Biochemist: The target is the small ribosomal subunit protein bS6 from an unclassified Candidatus Gracilibacteria bacterium.
Target sequence: MRQYELMMIVDPSLSAEDRTALVSEIETELSNVGAKIVETNHPGERELAYKIRGSLQGYYLLYTLEKESGDFLEAVKTFNIKPSIWRFMFVRTDA
Starting binder sequence: SSEYMVIAIRRDGNNVYVVVQVDKKYIVIKIKLDKNGKIDESKIEIYYTKSEKDAYKLVKKAKKKINKKDRLDILELIFGILDELQQ

This is the structural model for those sequences.
């Protein structure tokens, strides 16, 4: 069992309804790749250190994950095609 | 774009080391903090290594973990650096 974090920056202009739908899609994809969400601590809207898509604001999502083995490749593919996901990064935290 | 995973974030004094896996390659990004604890962007060093083992040799003396709040700031900087390296 490995521990990870997933940090994401999503479009801060999403309506609450659209953001809820996006979060549901993200969590479904994490389940599809065998990741278990252990903790969710979303910082929310936050000032960026540099512009992304012309914006100095982003909406941050932070997941704490457990995953037995394998990779996140299928999740990466899914996240890359969603225009509202501006950035994401998986971080291994148990090493 | 490219798939990145941060596999370690460690601190030794005012030096923060971030080990990033890009496919089967490993880079180490060394970030220096100034006397006020702020990131000195003029002193960012990037090391390319042949293996995970070699990457960890560069950071083996950096034993301190980074708290979650500071980790967010560091990861945001890492996004910018990796965007610039990706050609």
């Amino acid at each position: 069992m490995r521990q990870y974090e997933l940090m994401m920056i999503v479009d801060p202009s999403l309506s609450a309804e659209d953001r809820t739908a996006l979060v549901s899609e993200i969590e479904t994809e994490l389940s599809n790749v065998g990741a278990k969400i252990v903790e969710t601590n979303h910082p929310g809207e936050r000032e960026l250190a540099y512009k992304i898509r012309g914006s100095l604001q982003g909406y941050y999502l932070l997941y704490t994950l457990e995953k037995e083995s394998g990779d996140f490749l299928e999740a990466v593919k899914t996240f890359n095609i969603k225009p509202s996901i501006w950035r994401f990064m998986f971080v291994r935290t148990d090493a | 774009s490219s798939e990145y995973m941060v596999i370690a974030i460690r601190r030794d004094g005012n030096n923060v080391y971030v080990v990033v896996q890009v496919d089967k390659k490993y880079i180490v990004i060394k970030i220096k903090l100034d006397k006020n604890g702020k990131i000195d962007e003029s002193k960012i060093e990037i090391y390319y290594t042949k293996s995970e083992k070699d990457a960890y040799k560069l950071v083996k003396k950096a034993k301190k973990k980074i708290n979650k709040k500071d980790r967010l700031d560091i990861l945001e900087l890492i996004f910018g650096i990796l965007d610039e390296l990706q050609q």
Structures and outcomes here are all computed, the effect of each change being inferred from how a structure prediction model scores the interface, not measured. If we introduced M5D/K68F/F79I, should we expect the binder to improve?

Structural biologist: No, a decline is predicted, so the starting design remains the reference. There, M5 on strand 1 lies against target Y4, F72 and F90. On helix 2, K68 pairs with target E39 and F79 covers a patch of M7, I9, Y50, R87, F88 and M89. The model cannot place the variant reliably, so its new contacts are unreadable. One likely factor is K68F, which gives up a charge that target E39 can pair with.

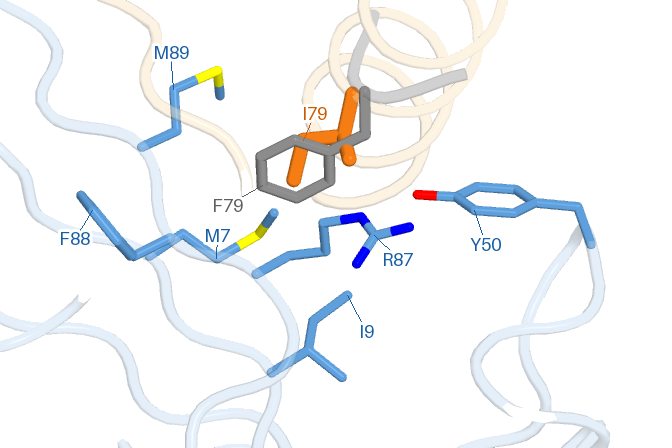
F79I in close-up, with the old side chain gray, the new one orange and target residues M7, I9, Y50, R87, F88 and M89 blue. Only one of the repeated predictions is pictured each time, with dashes for its possible hydrogen bonds; the text goes by what most predictions agree on, which may be fewer bonds.

Biochemist: Quick sanity check on E3P/V6P/L72K: gain, loss, or wash?

Structural biologist: Loss, and a large one by prediction; the reference stands. In the reference, E3 in the leading loop touches target V76, and L72 on helix 2 touches target M7. V6 sits on strand 1, against target M89 and V91, and its backbone hydrogen-bonds with that of target F90 and R92. Again the variant has no dependable placement. Proline has no backbone N–H to donate, so V6P probably disturbs that strand pairing.

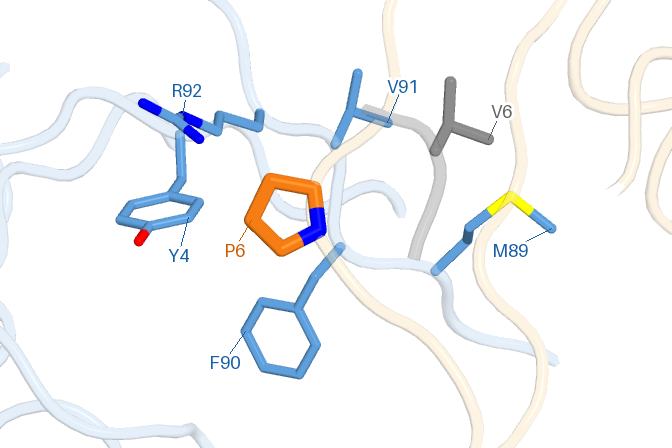
V6P laid onto the earlier design's pose, near target Y4, M89, F90, V91 and R92.

Biochemist: Does I7W/F79A/G80Y leave binding unchanged?

Structural biologist: Yes, it is predicted to be about the same, and the reference is kept. On strand 1, W7 rests on target R92, where I7 made only faint contact. On helix 2, A79 loses nearly all of F79's coverage, while Y80 now stacks up against target Y50, which G80 scarcely reached. The new aromatic contacts may offset what the small alanine gives away.

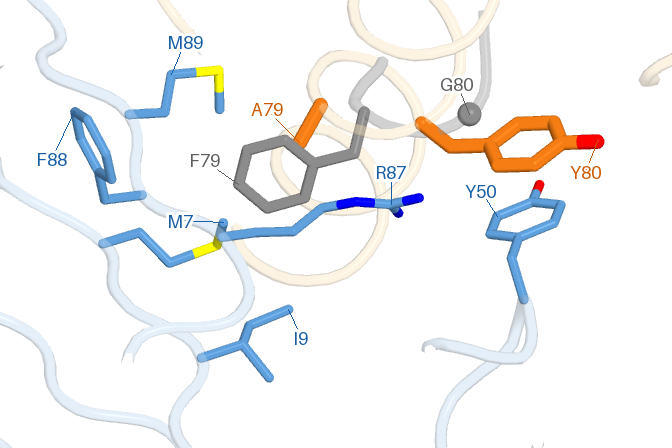
F79A and G80Y in close-up, with target M7, I9, Y50, R87, F88 and M89.

Biochemist: For my report I need a short answer, if you would be so kind: what is the expected effect of E3Y/T49L/D73R on binding?

Structural biologist: Expected to enhance it, by a wide margin, so all three changes enter the reference. Y3 still sits on target V76, where a tyrosine plausibly suits a nonpolar neighbor better than a charged glutamate. T49, on strand 4, has no lasting target contact before or after. D73R, on helix 2, gives up a salt bridge with target R46, so that pairing looks dispensable. The three were not separated, and the contacts do not fully explain so large a gain.

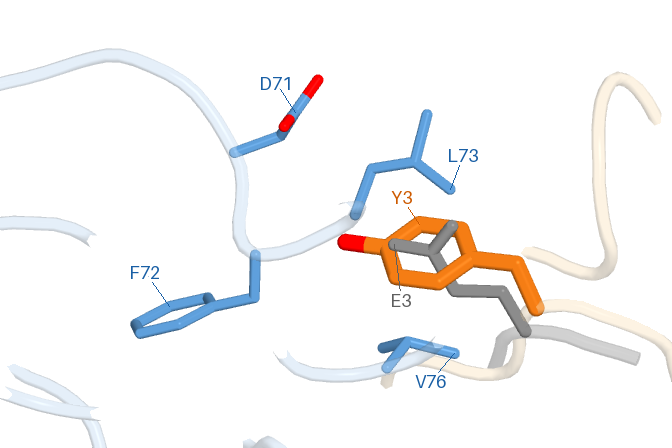
E3Y in close-up, with target D71, F72, L73 and V76.

Biochemist: Can I order Y56E/D83N without worrying about losing binding?

Structural biologist: No, binding likely drops, and steeply; the reference does not move. Y56, on helix 1, only grazes target A95, and E56 loses even that. On helix 2, D83 contacts target Y50 and forms a salt bridge with target R87. N83 keeps the Y50 contact and a hydrogen bond to R87, but without the charge. That seems a modest cost, so the contacts leave the size of the drop unexplained.

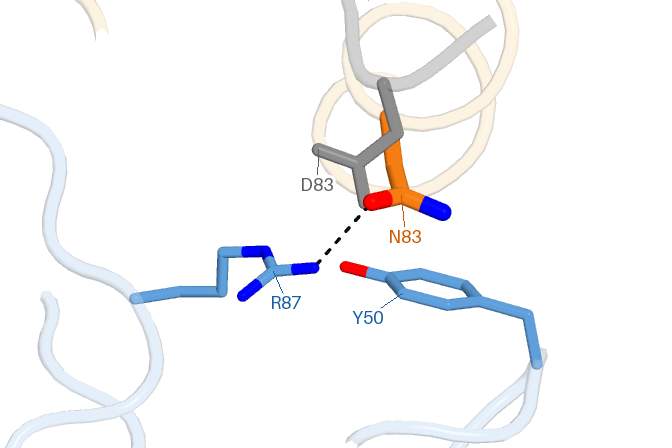
D83N in close-up, with target Y50 and R87.

Biochemist: Is the interaction with the target likely to be reinforced by F79E/D83E?

Structural biologist: No, likely undermined, again by a large predicted margin, and the reference holds. E79 gains a salt bridge with target R87 and a hydrogen bond to target Y50, but gives up F79's contacts with target M7, I9 and F88. E83 keeps its salt bridge with R87 and loses Y50. The probable problem is a charge at 79, where the surroundings are mostly nonpolar.

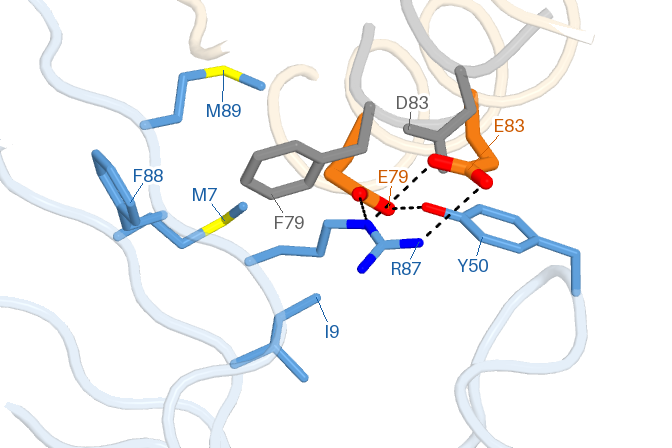
F79E and D83E in close-up, with target M7, I9, Y50, R87, F88 and M89.

Biochemist: If we introduced V6I/G80F, should we expect the binder to improve?

Structural biologist: Yes, a clear improvement is expected, and both changes join the reference. I6 repeats V6's contacts: target M89 and V91 through the side chain, F90 and R92 through the backbone. F80 now lies against target Y50, which G80 barely met. A large aromatic there probably buries more surface, though the two changes were not tested apart.

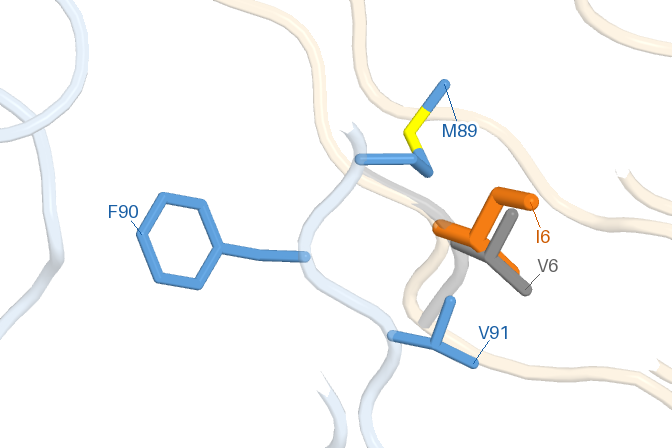
V6I in close-up, with target M89, F90 and V91.

Biochemist: Quick sanity check on I6L/Y56I: gain, loss, or wash?

Structural biologist: Loss, a large one in the prediction, so the reference is unaltered. L6 keeps every listed contact of I6, including the backbone pairing. I56 drops Y56's faint touch on target A95. Neither explains the size of the fall. Y56 has now been replaced in two steps, both with steep predicted losses, but never by itself.

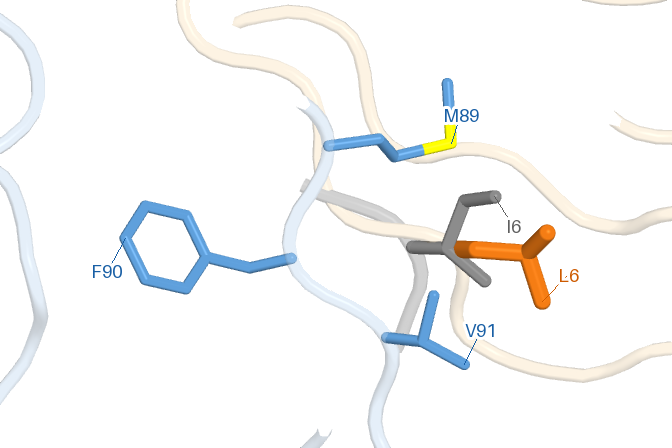
I6L in close-up, with target M89, F90 and V91.

Biochemist: Does M5E/L75T leave binding unchanged?

Structural biologist: No, binding is predicted to go up, plainly, and the reference takes on both changes. E5 touches only target F90, where M5 also met target Y4 and R92. On helix 2, T75 keeps target M7 and M89 but releases V91. Those are losses on paper. Elsewhere, Y3 gains a side-chain hydrogen bond to the backbone of target F72, which may help, but the contacts do not settle the reason.

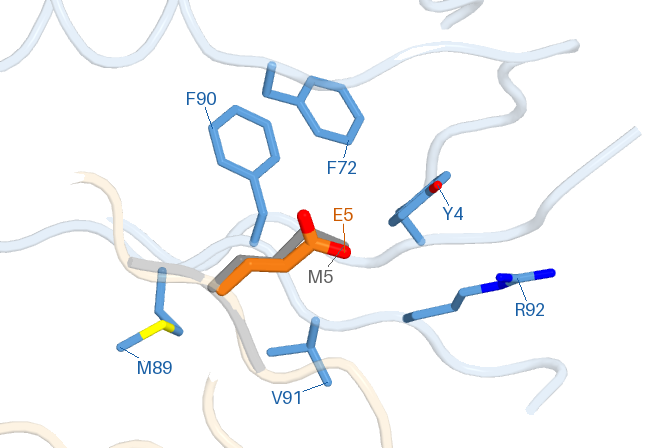
M5E in close-up, with target Y4, F72, M89, F90, V91 and R92.

Biochemist: For my report, briefly: what is the expected effect of Y3K/E5R/F79L on binding?

Structural biologist: Expected to diminish it strongly, leaving the reference in place. Y3 now spans target D71, F72, L73 and V76, E5 touches target F90, and F79 still covers its patch from I9 to M89. The variant gets no trustworthy pose. Lysine at 3 cannot supply the aromatic surface that tyrosine lays over F72 and L73, which may be part of the cost.

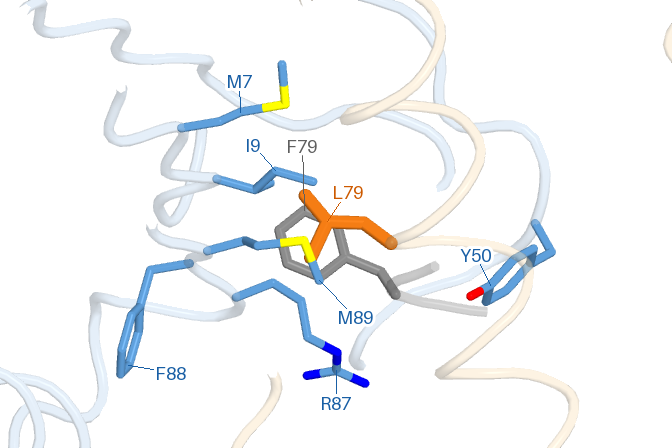
F79L in close-up, with target M7, I9, Y50, R87, F88 and M89.

Biochemist: Can I order R10L/R71I without worrying about losing binding?

Structural biologist: No, binding likely drops a long way, and the reference remains. R10, on strand 1, merely brushes target A95. R71, on helix 2, forms a salt bridge with target E5 and also touches target T93. The model finds no reliable placement for the variant. Isoleucine is uncharged and cannot replace that salt bridge, a likely contributor.

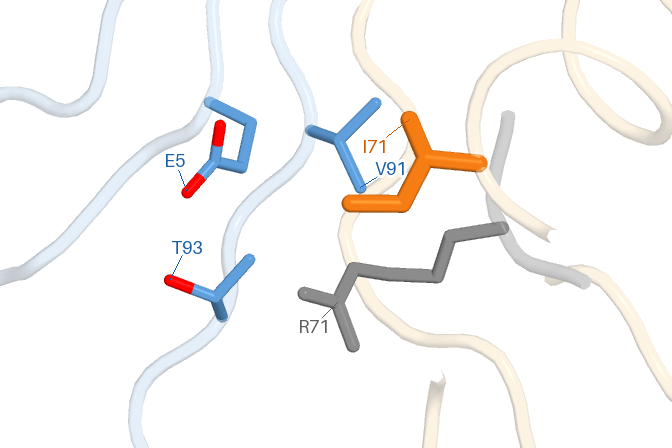
R71I in close-up, with target E5, V91 and T93.

Biochemist: Is the interaction with the target likely to be reinforced by S1G/F80M?

Structural biologist: No, likely left as is, so the reference is not updated. G1 skims target N80 just as S1 does. M80 still rests on target Y50, although the backbone hydrogen bonds from 79 and 80 to Y50 disappear. Methionine is also large and nonpolar, which may be enough at this spot.

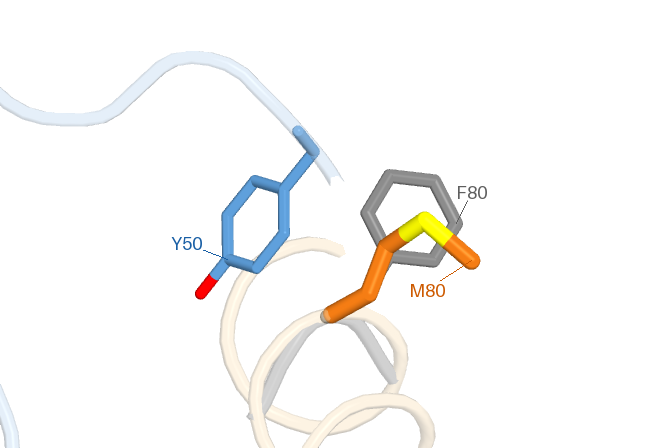
F80M in close-up, with target Y50.

Biochemist: If we introduced E5R/R71L/D83P, should we expect the binder to improve?

Structural biologist: No, expect a severe decline, with the reference retained. In the reference, E5 meets target F90, R71 pairs with target E5, and D83 reaches target Y50 and R87. None of the replacements can be placed with confidence. Leucine, like isoleucine before it, has no charge to offer target E5, though two other changes share the blame.

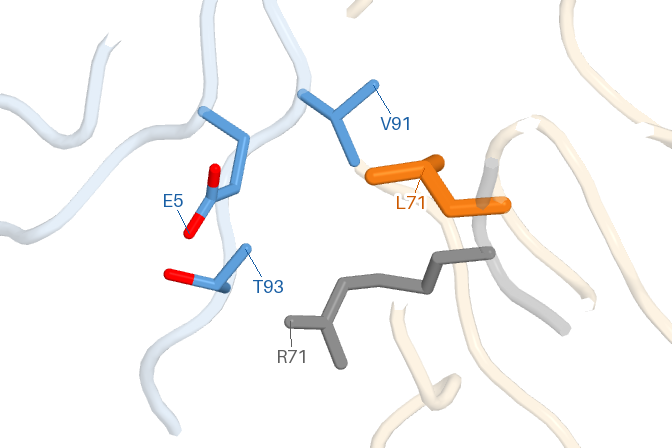
R71L in close-up, with target E5, V91 and T93.

Biochemist: Quick sanity check on I6R/I7R/E76N: gain, loss, or wash?

Structural biologist: Loss, predicted to be large; the reference carries on. I6 sits against target M89 and V91, its neighbor I7 skims target R92 and A95, and E76 on helix 2 hydrogen-bonds to target Y60. No pose for the variant is dependable. Two arginines on strand 1 would put positive charge among nonpolar side chains and near target R92, a plausible source of trouble.

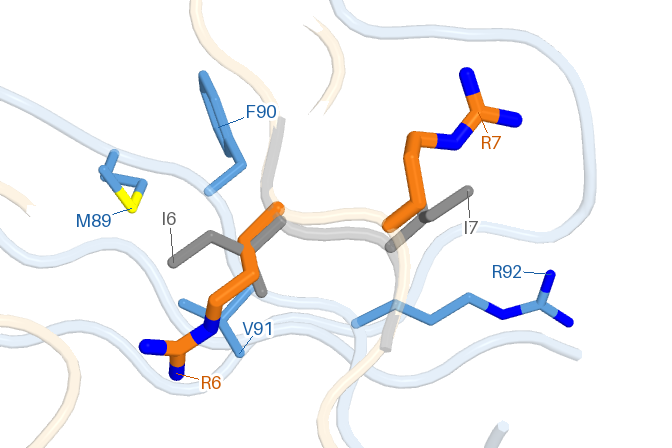
I6R and I7R in close-up, with target M89, F90, V91 and R92.

Biochemist: Does K68Q/L72G leave binding unchanged?

Structural biologist: Yes, essentially unchanged by prediction, and the reference stays put. Q68 keeps K68's contact with target L62 and adds a hydrogen bond to target E5. G72 loses L72's hold on L62 and only skims target M7. The added polar contact may balance the lost nonpolar one.

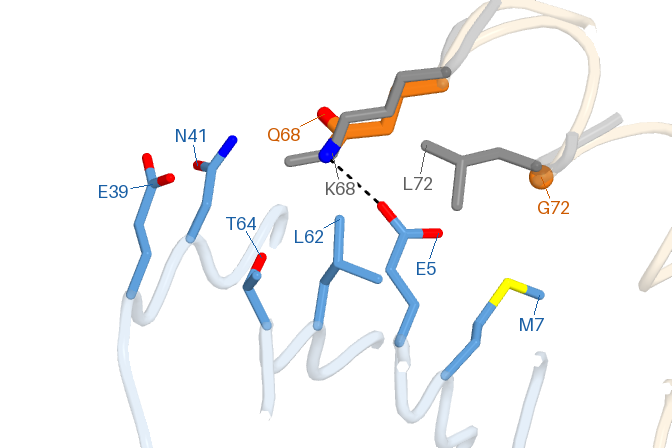
K68Q and L72G in close-up, with target E5, M7, E39, N41, L62 and T64.

Biochemist: And the short answer for N67S/F79M: what is the expected effect on binding?

Structural biologist: Expected to have no real effect, so neither change is adopted. Residue 67, in a loop, has no lasting target contact either way. M79 holds target M7, F88 and M89 but lets go of I9, Y50 and R87. Methionine is nonpolar, like phenylalanine, which probably lets it serve on this patch.

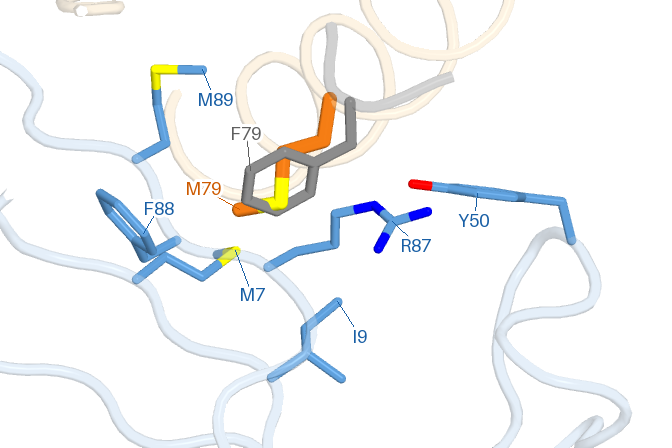
F79M in close-up, with target M7, I9, Y50, R87, F88 and M89.

Biochemist: Can I order L72M/F79M/D83N without worrying about losing binding?

Structural biologist: Yes, binding should improve clearly, and the reference now includes all three. M72 keeps target L62. M79 covers target M7, I9, R87, F88 and M89, losing only Y50. N83 still touches R87 but drops the salt bridge and the hydrogen bond to Y50. F79M was neutral beside N67S, and D83N sat in a steep loss beside Y56E, so the gain may depend on the combination. The contacts do not single out a cause.

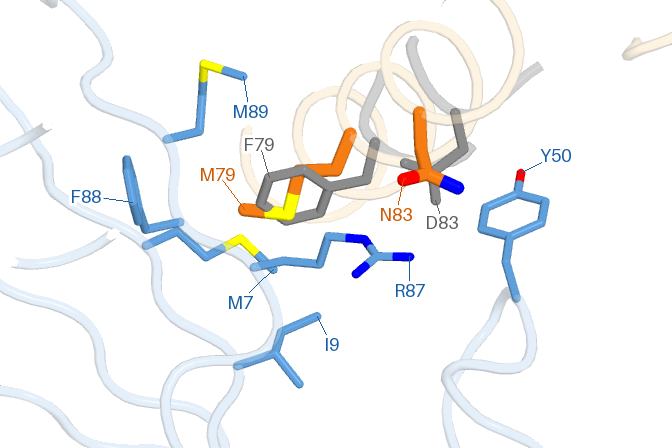
F79M and D83N in close-up, with target M7, I9, Y50, R87, F88 and M89.

Biochemist: Is the interaction with the target likely to be reinforced by I6N/L77F/F80K?

Structural biologist: No, likely undermined, and badly; the reference is unchanged. N6 only grazes the target and loses the backbone pairing with F90 and R92. F77, on helix 2, no longer reaches target Y50, while K80 still does. Polar asparagine is probably a poor match for target M89 and V91.

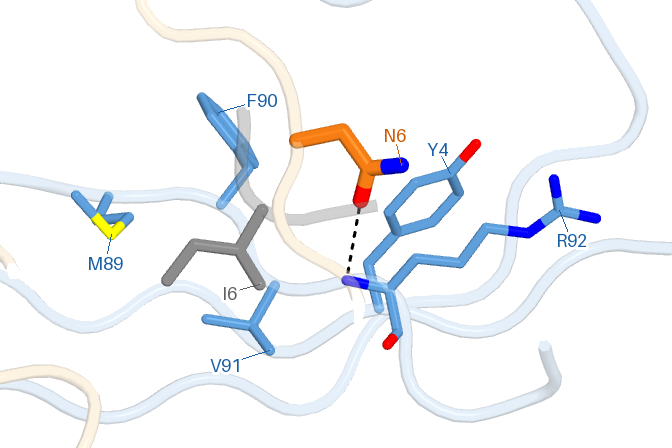
I6N in close-up, with target Y4, M89, F90, V91 and R92.

Biochemist: Which design ends up best, and what does this target want from a binder?

Structural biologist: The best is the reference set by L72M/F79M/D83N, predicted to be far better than the start.
Final binder sequence: SSYYEIIAIRRDGNNVYVVVQVDKKYIVIKIKLDKNGKIDESKIEIYYLKSEKDAYKLVKKAKKKINKKDRMRITELIMFILNELQQ

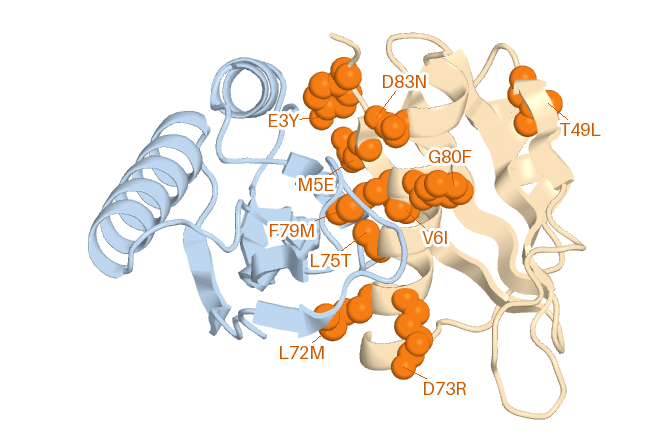
The whole final complex, with the target pale blue, the binder pale orange and the side chains that differ from the start shown as orange spheres.

Biochemist: Start with strand 1 and the loop before it.

Structural biologist: The predictions favor a nonpolar, branched residue at 6, valine or isoleucine, against target M89 and V91, with the backbone free to pair with F90 and R92. Proline, arginine and asparagine there all came with large losses. So did leucine, but alongside Y56I, so its own effect is open. At 3, tyrosine suits the strip from D71 to V76. At 5, glutamate is in the best design, while arginine appeared only in losing sets.

Biochemist: And helix 2?

Structural biologist: Keep 79 nonpolar and avoid a charge: phenylalanine and methionine both serve the patch around M7, F88 and M89. Keep 80 large and nonpolar for target Y50. Keep arginine at 71 for target E5, since both uncharged replacements came with steep losses, though never alone. Keep E76, which hydrogen-bonds to Y60 and the backbone of A49; its one replacement was in a losing set. Position 72 looks forgiving among nonpolar residues, and 83 depends on its company. Away from the main contacts, leave Y56 alone: the predictions disfavor both sets that changed it, for reasons the contacts do not show.